Side-chain changes in a minibinder against a gammaproteobacterial SCP2 domain-containing protein

An exposed β-strand poses two chemical problems for a binder: its backbone needs hydrogen-bond partners to replace water, and its side chains need neighbors of suitable size and polarity. The site considered here, on an SCP2 domain-containing protein from Gammaproteobacteria, consists of such strands and their adjoining loops. Nothing has been tested at the bench, and all structures and effects on binding are model predictions.

Target sequence, possibly one domain of the protein: MDLDELNAYLARLHGLATVEKINVPTEQASGSLKIKFNGDIGTRDNGEIEVEFLDVDSLSLAFSLVGPIKIVIANELVSSYLNENYLETNFNFYQLIDDVGVKWWIYAKNFRAKKLPAFYK

Starting minibinder, 69 residues: PPDRPPVRVDVDPERKFLSIIGFKRDLTAEERKAIKEGMEAFVALRKDGPSTVEETDDRITLTLVPPPQ

Predicted structure:
């Protein structure tokens, strides 16, 4: 799933975005951040989606994030947040944006997304 | 001395965020402790459901359970 497809899906999810898992890197495994985006109670939407950011270098997470949100790649802004001498090749500066502004950002190599089975009612 | 700055971990209860800068494969024991403490503070300051910060032989993992509907 590419970013445009993911954002089209996220635009319909009005519920809480929850951090499911943060893995701290080791010598053998890189760091990661897994997020679950939920629909609102009573919505007839496609349920939930998990997004996992891979090879995470840095992150900033507001305590709460409520959808709908959009994920943008804002590489032109990364030097405003991180020391340019320590930026990584082939990494992206991801911003997660609600109607107020940037709530979360993640500096990571890539992401993957997985739709979860929906539970209607 | 290392070529990179130490990891920076901030938990800000007034601005309500967690940040971790410099998530590296070669973290020192002190850096790992700082990350674990920051994750525990993050969990404690949020009102989410049950959560764990686990440390295995090779990895620190924060696992959060979504709040009930």
């Amino acid at each position: 799933m590419d970013l445009d497809e993911l954002n089209a899906y996220l635009a319909r999810l009005h519920g809480l975005a929850t951090v499911e898992k943060i893995n701290v890197p080791t010598e053998q495994a890189s760091g990661s951040l897994k997020i679950k985006f939920n629909g609102d109670i009573g919505t007839r939407d496609n349920g939930e989606i998990e997004v996992e950011f891979l090879d995470v270098d840095s992150l900033s997470l507001a305590f709460s994030l409520v959808g709908p949100i959009k994920i943008v790649i804002a590489n032109e802004l990364v030097s405003s947040y991180l020391n340019e001498n320590y930026l990584e090749t082939n990494f992206n500066f991801y911003q997660l944006i609600d109607d107020v502004g940037v709530k979360w950002w993640i500096y990571a190599k890539n992401f993957r997304a997985k739709k979860l089975p929906a539970f209607y009612k | 001395p290392p070529d990179r700055p130490p990891v920076r971990v901030d938990v800000d209860p007034e601005r309500k965020f967690l940040s971790i800068i410099g998530f590296k494969r070669d973290l020192t024991a002190e850096e790992r402790k700082a990350i674990k403490e920051g994750m525990e503070a993050f969990v404690a300051l949020r009102k989410d459901g049950p959560s764990t910060v686990e440390e295995t032989d090779d990895r620190i993992t924060l696992t959060l359970v979504p709040p009930p509907q």

Binder strand 2 initially pairs with the target segment from D57 to F63, and strand 4 with the segment from E20 to V24, while helix 1 lies against both. Each mutant is compared with the parent sequence, meaning the best design up to that point. All changes are in the binder, and target residues are identified as such.

(1) This mutant combines G22R, R46K, L62Q and P67I. G22 hydrogen-bonds through its backbone to target D57 and S58, R46 meets target F63, L62 pairs with and rests against target I22, and P67 has no lasting contact. The set is expected to hurt binding severely, and no reliable complex emerges. Crowding at the glycine or loss of nonpolar packing at 62 could be responsible.

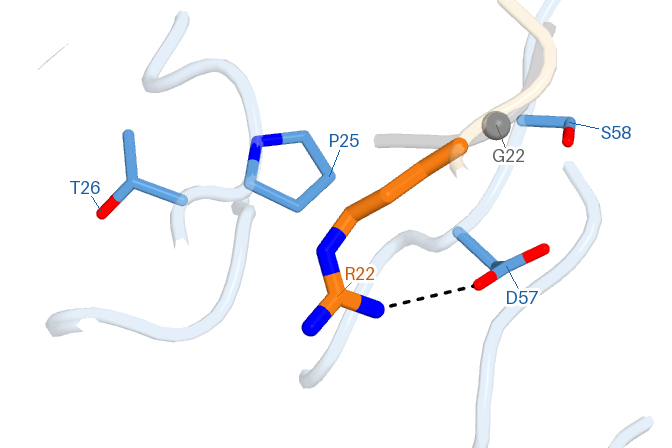
G22R near target P25, T26, D57 and S58, with the old side chain in gray, the new one in orange and target residues in blue. Here and below, any dashes link polar atoms that lie close in one sampled model; the text goes by what most predictions agree on, which may be fewer bonds.

(2) The changes are I20R, R25D, I35F and R46N. The original residues touch target L59, T26, V24 and F63, respectively, and I20 also pairs with that leucine's backbone. Together they are expected to hurt greatly. The model cannot place the binder with confidence. A charge beside target L59 is one plausible cause, though the changes cannot be separated.

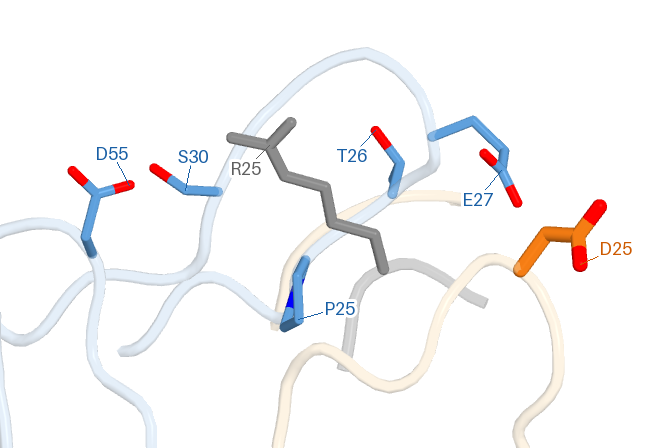
R25D, laid onto the parent's pose, near target P25, T26 and E27.

(3) D12Q, K24W, D26H and L27N replace residues that only graze the target, the first at F63 and the others along V24 to E27. A large loss of binding is expected, with no dependable pose. Such faint contacts do not explain it, although three changes in one binder loop might alter its shape.

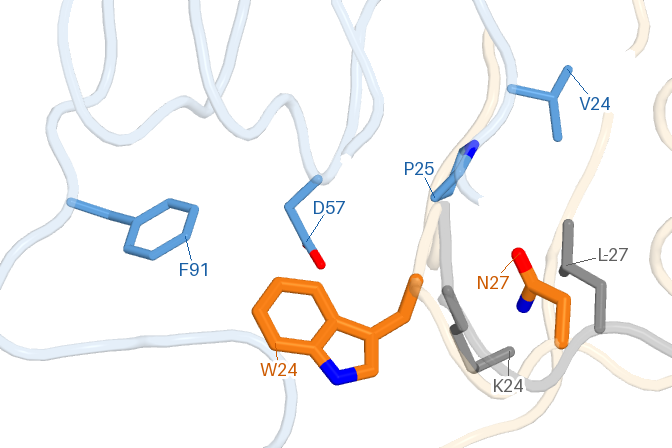
K24W and L27N with target V24, P25, D57 and F91.

(4) Here F17L, L18K, F23M and I60T are made together. F17 skims target S60 to F63, L18 and I60 pair with target L61 and V24, and F23 nestles among target I22, V24, P25, V56 and D57. The combination is expected to hurt badly. Backbone pairing survives and L17 reaches target A62, but M23 packs only against target P25 and V56, and R59 loses several contacts. Weaker hydrophobic packing between the paired strands is a likely contributor.

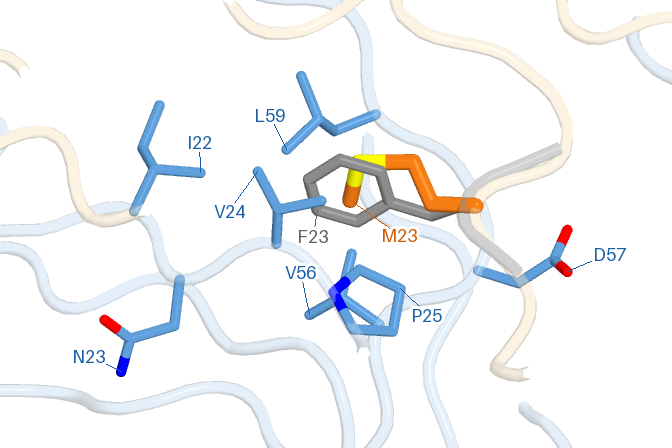
F23M among target I22, V24, P25, V56 and D57.

(5) K24N alone replaces a lysine that brushes target P25. Binding is expected to stay about the same, so the parent sequence is kept. N24 rests against target D57 and forms a backbone hydrogen bond to it. At this probably exposed loop position, the new bond may merely replace one to water.

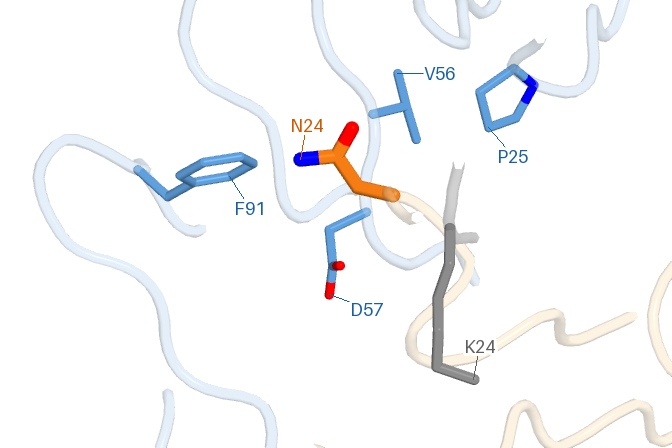
K24N beside target P25, V56, D57 and F91.

(6) D12E lengthens an acidic side chain that scarcely reaches target F63. Little difference is expected. E12 has no persistent contact, and K16 and R46 lose hydrogen bonds to target F63 while F17 gains packing on target L61. These shifts may offset one another.

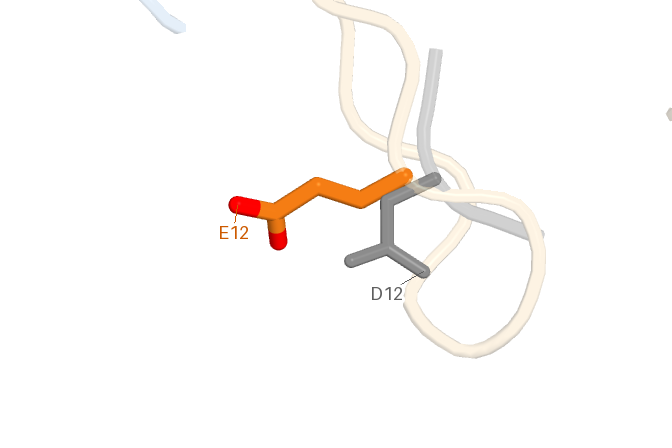
D12E, with no target residue close enough to be drawn.

(7) I20E alters only the strand 2 residue that pairs with and lies against target L59. This change is expected to hurt severely, and no credible complex is found. Glutamate has the same backbone groups as isoleucine, which points to the side chain. A carboxylate pressed against leucine would probably shed water without gaining a polar partner.

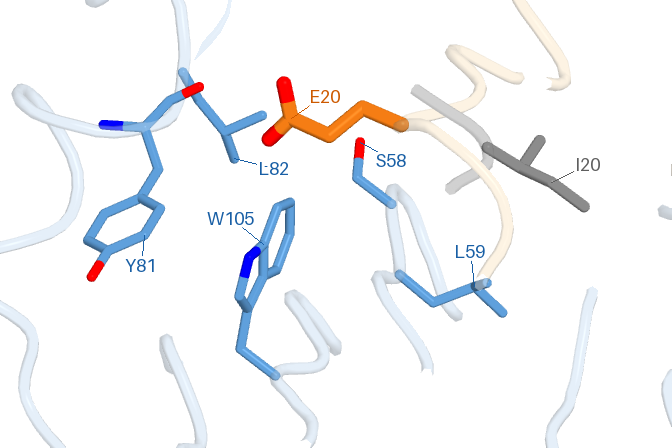
I20E, laid onto the parent's pose, near target S58, L59 and W105.

(8) The next mutant carries D3M, I20K, D26Y and R32K. D3 forms a backbone hydrogen bond to target Y86, I20 sits against target L59, and D26 and R32 lightly touch target E27 and P25. The group is expected to hurt heavily and leaves the pose unresolved. Other changes may contribute, but mutants 2, 7 and 8 together suggest that position 20 tolerates neither sign of charge.

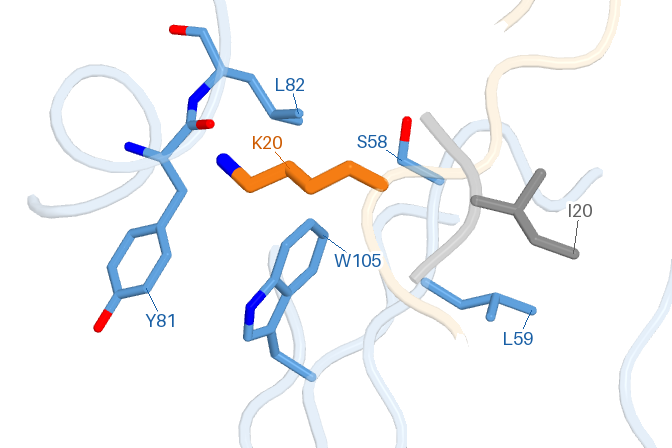
I20K, laid onto the parent's pose, near target S58, L59 and L82.

(9) L18I swaps isomers at a residue whose backbone pairs with target L61. The expected effect is neutral. I18 keeps the pairing, as suits a nonpolar, strand-favoring residue. Elsewhere K24 gains a salt bridge to target D55, with no evident net benefit.

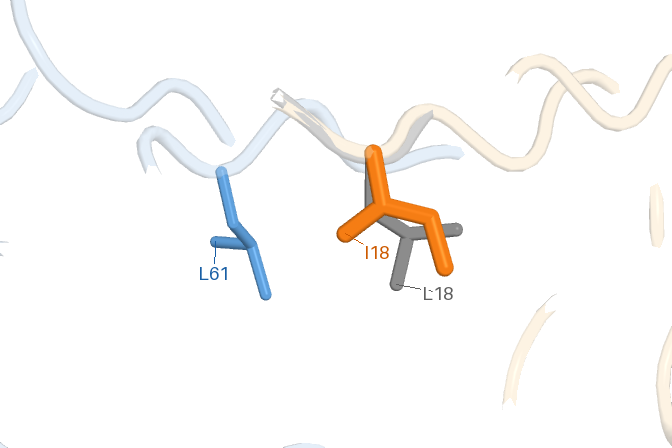
L18I beside target L61.

(10) I20V, G22V, R46H and R59Q enter together. I20, G22 and R46 contact target L59, D57/S58 and F63, respectively, while R59 lies on target N23 and T26 and bonds to the backbone of target V24 and S30. They are expected to hurt substantially, and no trustworthy pose results. As in mutant 1, a side chain at 22 may obstruct strand pairing, but shortening residue 20 or 59 could also matter.

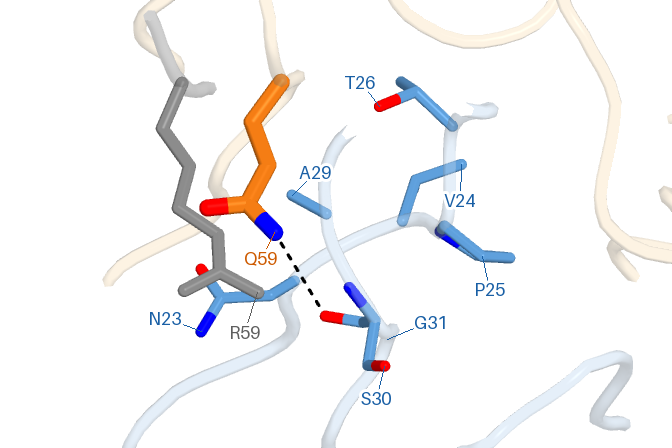
R59Q near target N23, V24, T26 and S30.

(11) This mutant has D12P, K16R, I35V and P67K. D12 and P67 make little or no contact, K16 pairs with and leans on target F63, and I35 touches target V24. No appreciable change in binding is expected. R16 and V35 preserve their predecessors' contacts, probably because each retains similar chemistry, and P12 and K67 form no lasting ones.

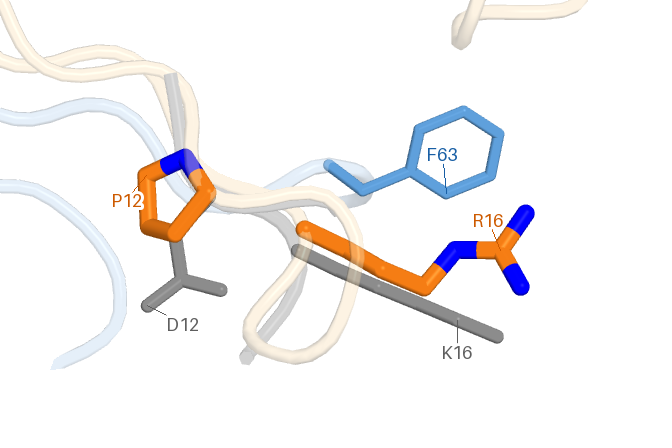
K16R and D12P with target F63.

(12) M39W enlarges a helix residue resting on target I22 and V24. It is expected neither to help nor to hurt. W39 keeps target I22 but exchanges target V24 for V19, while R59 loses contacts. The indole seems to relocate the nonpolar packing without improving it.

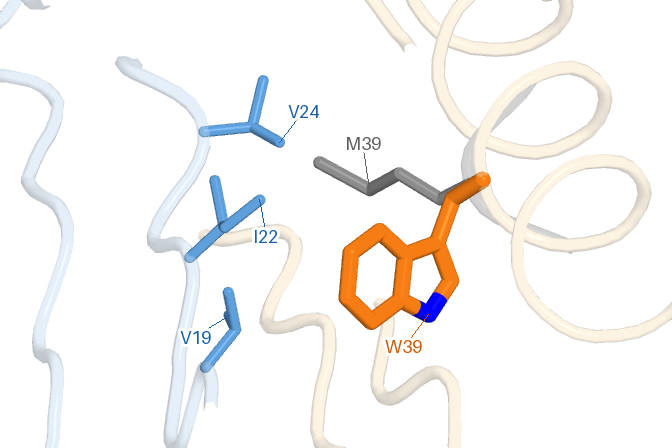
M39W against target V19, I22 and V24.

(13) L45A shortens a helix side chain that touches target F63. The change is expected to help, and this mutant becomes the parent sequence. A45 still reaches the ring, while D26 and L27 gain hydrogen bonds to target Q28 and T26. The smaller residue may let the helix settle differently, but the same loop contacts appear in the neutral mutant 11, so they do not explain the gain.

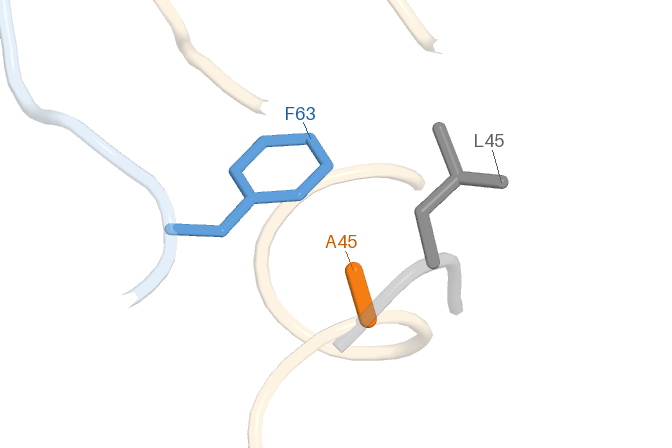
L45A beside target F63.

(14) I20L, A41R and R46Q are combined with A45L, which restores the original leucine. I20 lies against target L59, A41 has no regular partner, A45 touches target F63, and R46 bonds to the backbone of target A17 and F63. This set is expected to help further and is carried forward as the parent sequence. L20 preserves pairing and packing, L45 and Q46 lie on target F63, and R41 stays clear of the target. F17 gains packing along target S60 to A62, although K16 loses a backbone bond. Leucine may fit well because it keeps position 20 nonpolar and equally large, but no single change can be credited.

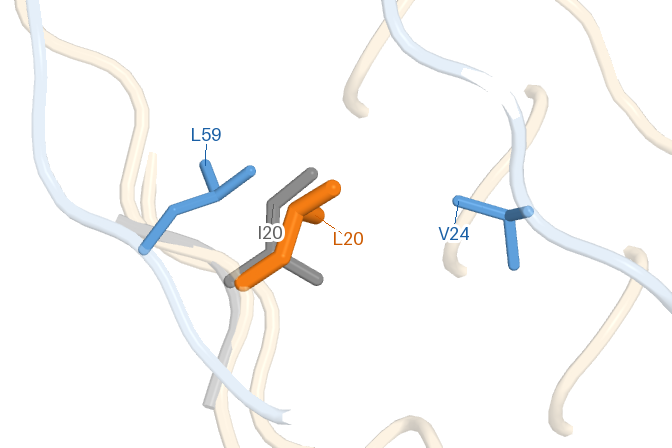
I20L with target V24 and L59.

(15) P1A replaces the N-terminal proline, which has only a glancing contact with target Y86. Binding is expected to be essentially unchanged. A1 makes no sustained contact, consistent with a loose terminus that contributes little.

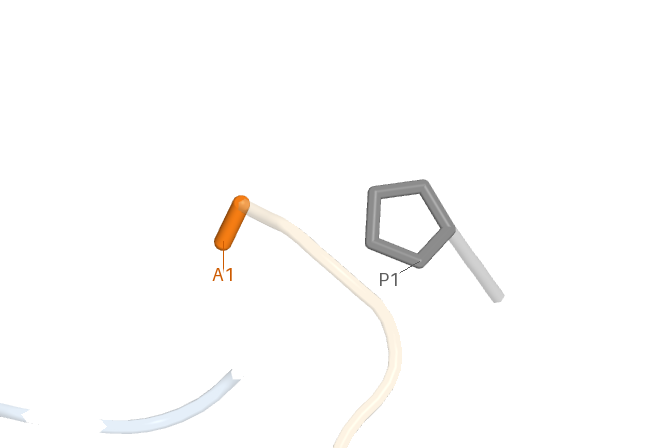
P1A, with the parent laid onto the new pose and no target residue near enough to be drawn.

(16) D3P changes a residue that now only brushes target Y86. It is expected to hurt, so aspartate stays. P3 gains a backbone hydrogen bond to that tyrosine, while D26 loses its bond to target Q28. The contacts offer no clear explanation, though proline may restrict the tail unfavorably.

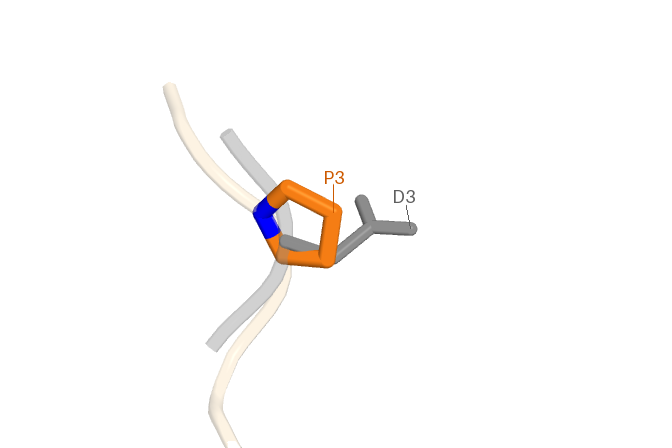
D3P, with no target residue within drawing range.

(17) The changes are P1W, L20Q, F23M and K24I. P1 grazes target Y86, L20 sits on target L59, F23 spans target V24 and V56 to L59, and K24 forms a salt bridge with target D55 close to D57, E88 and F91. Jointly they are expected to hurt sharply. Q20 keeps its contacts, but M23 packs against less of the target, I24 cannot form the salt bridge, and S19 loses target S60. A polar amide beside leucine and removal of the aromatic ring are both plausible costs.

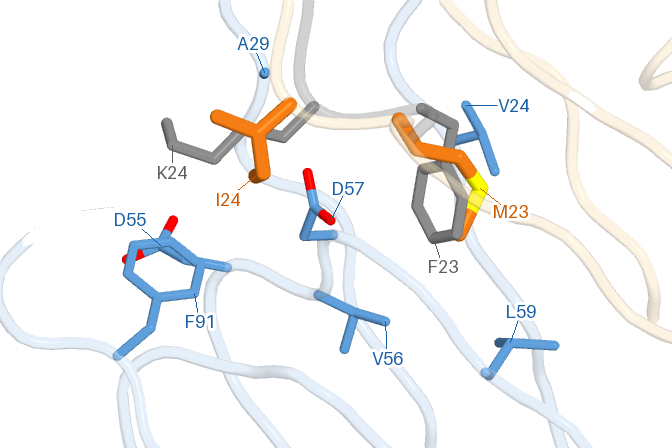
K24I and F23M near target V24, D55, V56, D57, L59 and F91.

(18) D3F, D26E, R32L and L62S are introduced together. D3 skims target Y86, D26 bonds to the backbone of target Q28, R32 lies on target T26, and L62 pairs with and packs against target I22. The mutant is expected to hurt binding considerably. F3, L32 and S62 make only faint contacts, and E26 makes none that last. Loss of the anchor on target I22 may loosen strand 4, in keeping with mutant 1, though neither mutant isolates position 62.

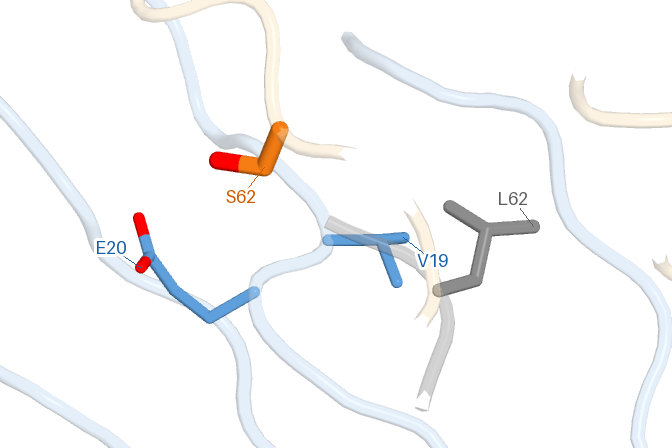
L62S near target V19 and E20, with the parent laid onto the new pose.

The best design overall is mutant 14, which differs from the start by I20L, A41R and R46Q. It is predicted to bind far better than the starting design, and its interface is modelled with confidence.

Final sequence: PPDRPPVRVDVDPERKFLSLIGFKRDLTAEERKAIKEGMERFVALQKDGPSTVEETDDRITLTLVPPPQ

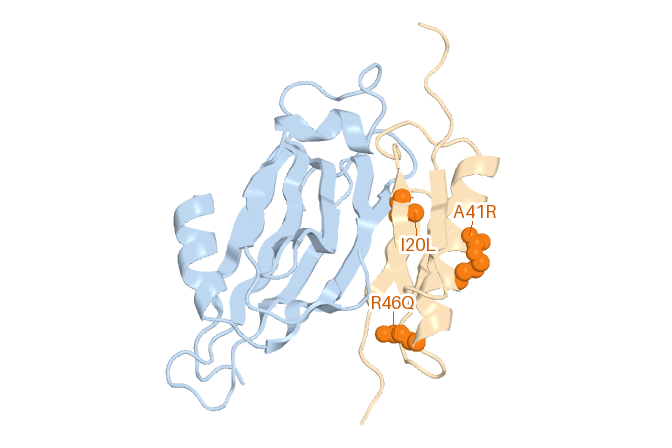
The whole final complex, with the target in pale blue, the binder in pale orange and side chains that differ from the start as orange spheres.

The predictions favor a binder that pairs with both target strands and covers their nonpolar side chains. Binder positions 18, 20, 22 and 23 bond to target L61, L59 and D57, while 60, 62 and 64 bond to target V24, I22 and E20. The clearest preference is for leucine or isoleucine at 20, against target L59. Mutants with several changes also suggest keeping glycine at 22, phenylalanine at 23 and leucine at 62.

Around this core, the favored design places I21 on target L82 and W105, nonpolar residues at 35 and 39 over target V24 and I22, and F42, L45 and Q46 around target F63. Its R4 and K24 complement the acidic target residues D55, D57 and E88, although the need for those salt bridges is not established. Positions 1, 12 and 67 appear permissive. The predictions argue against charge at 20 and proline at 3 and, less directly, against polar residues at 20 or 62, added bulk at 22 and loss of the ring at 23.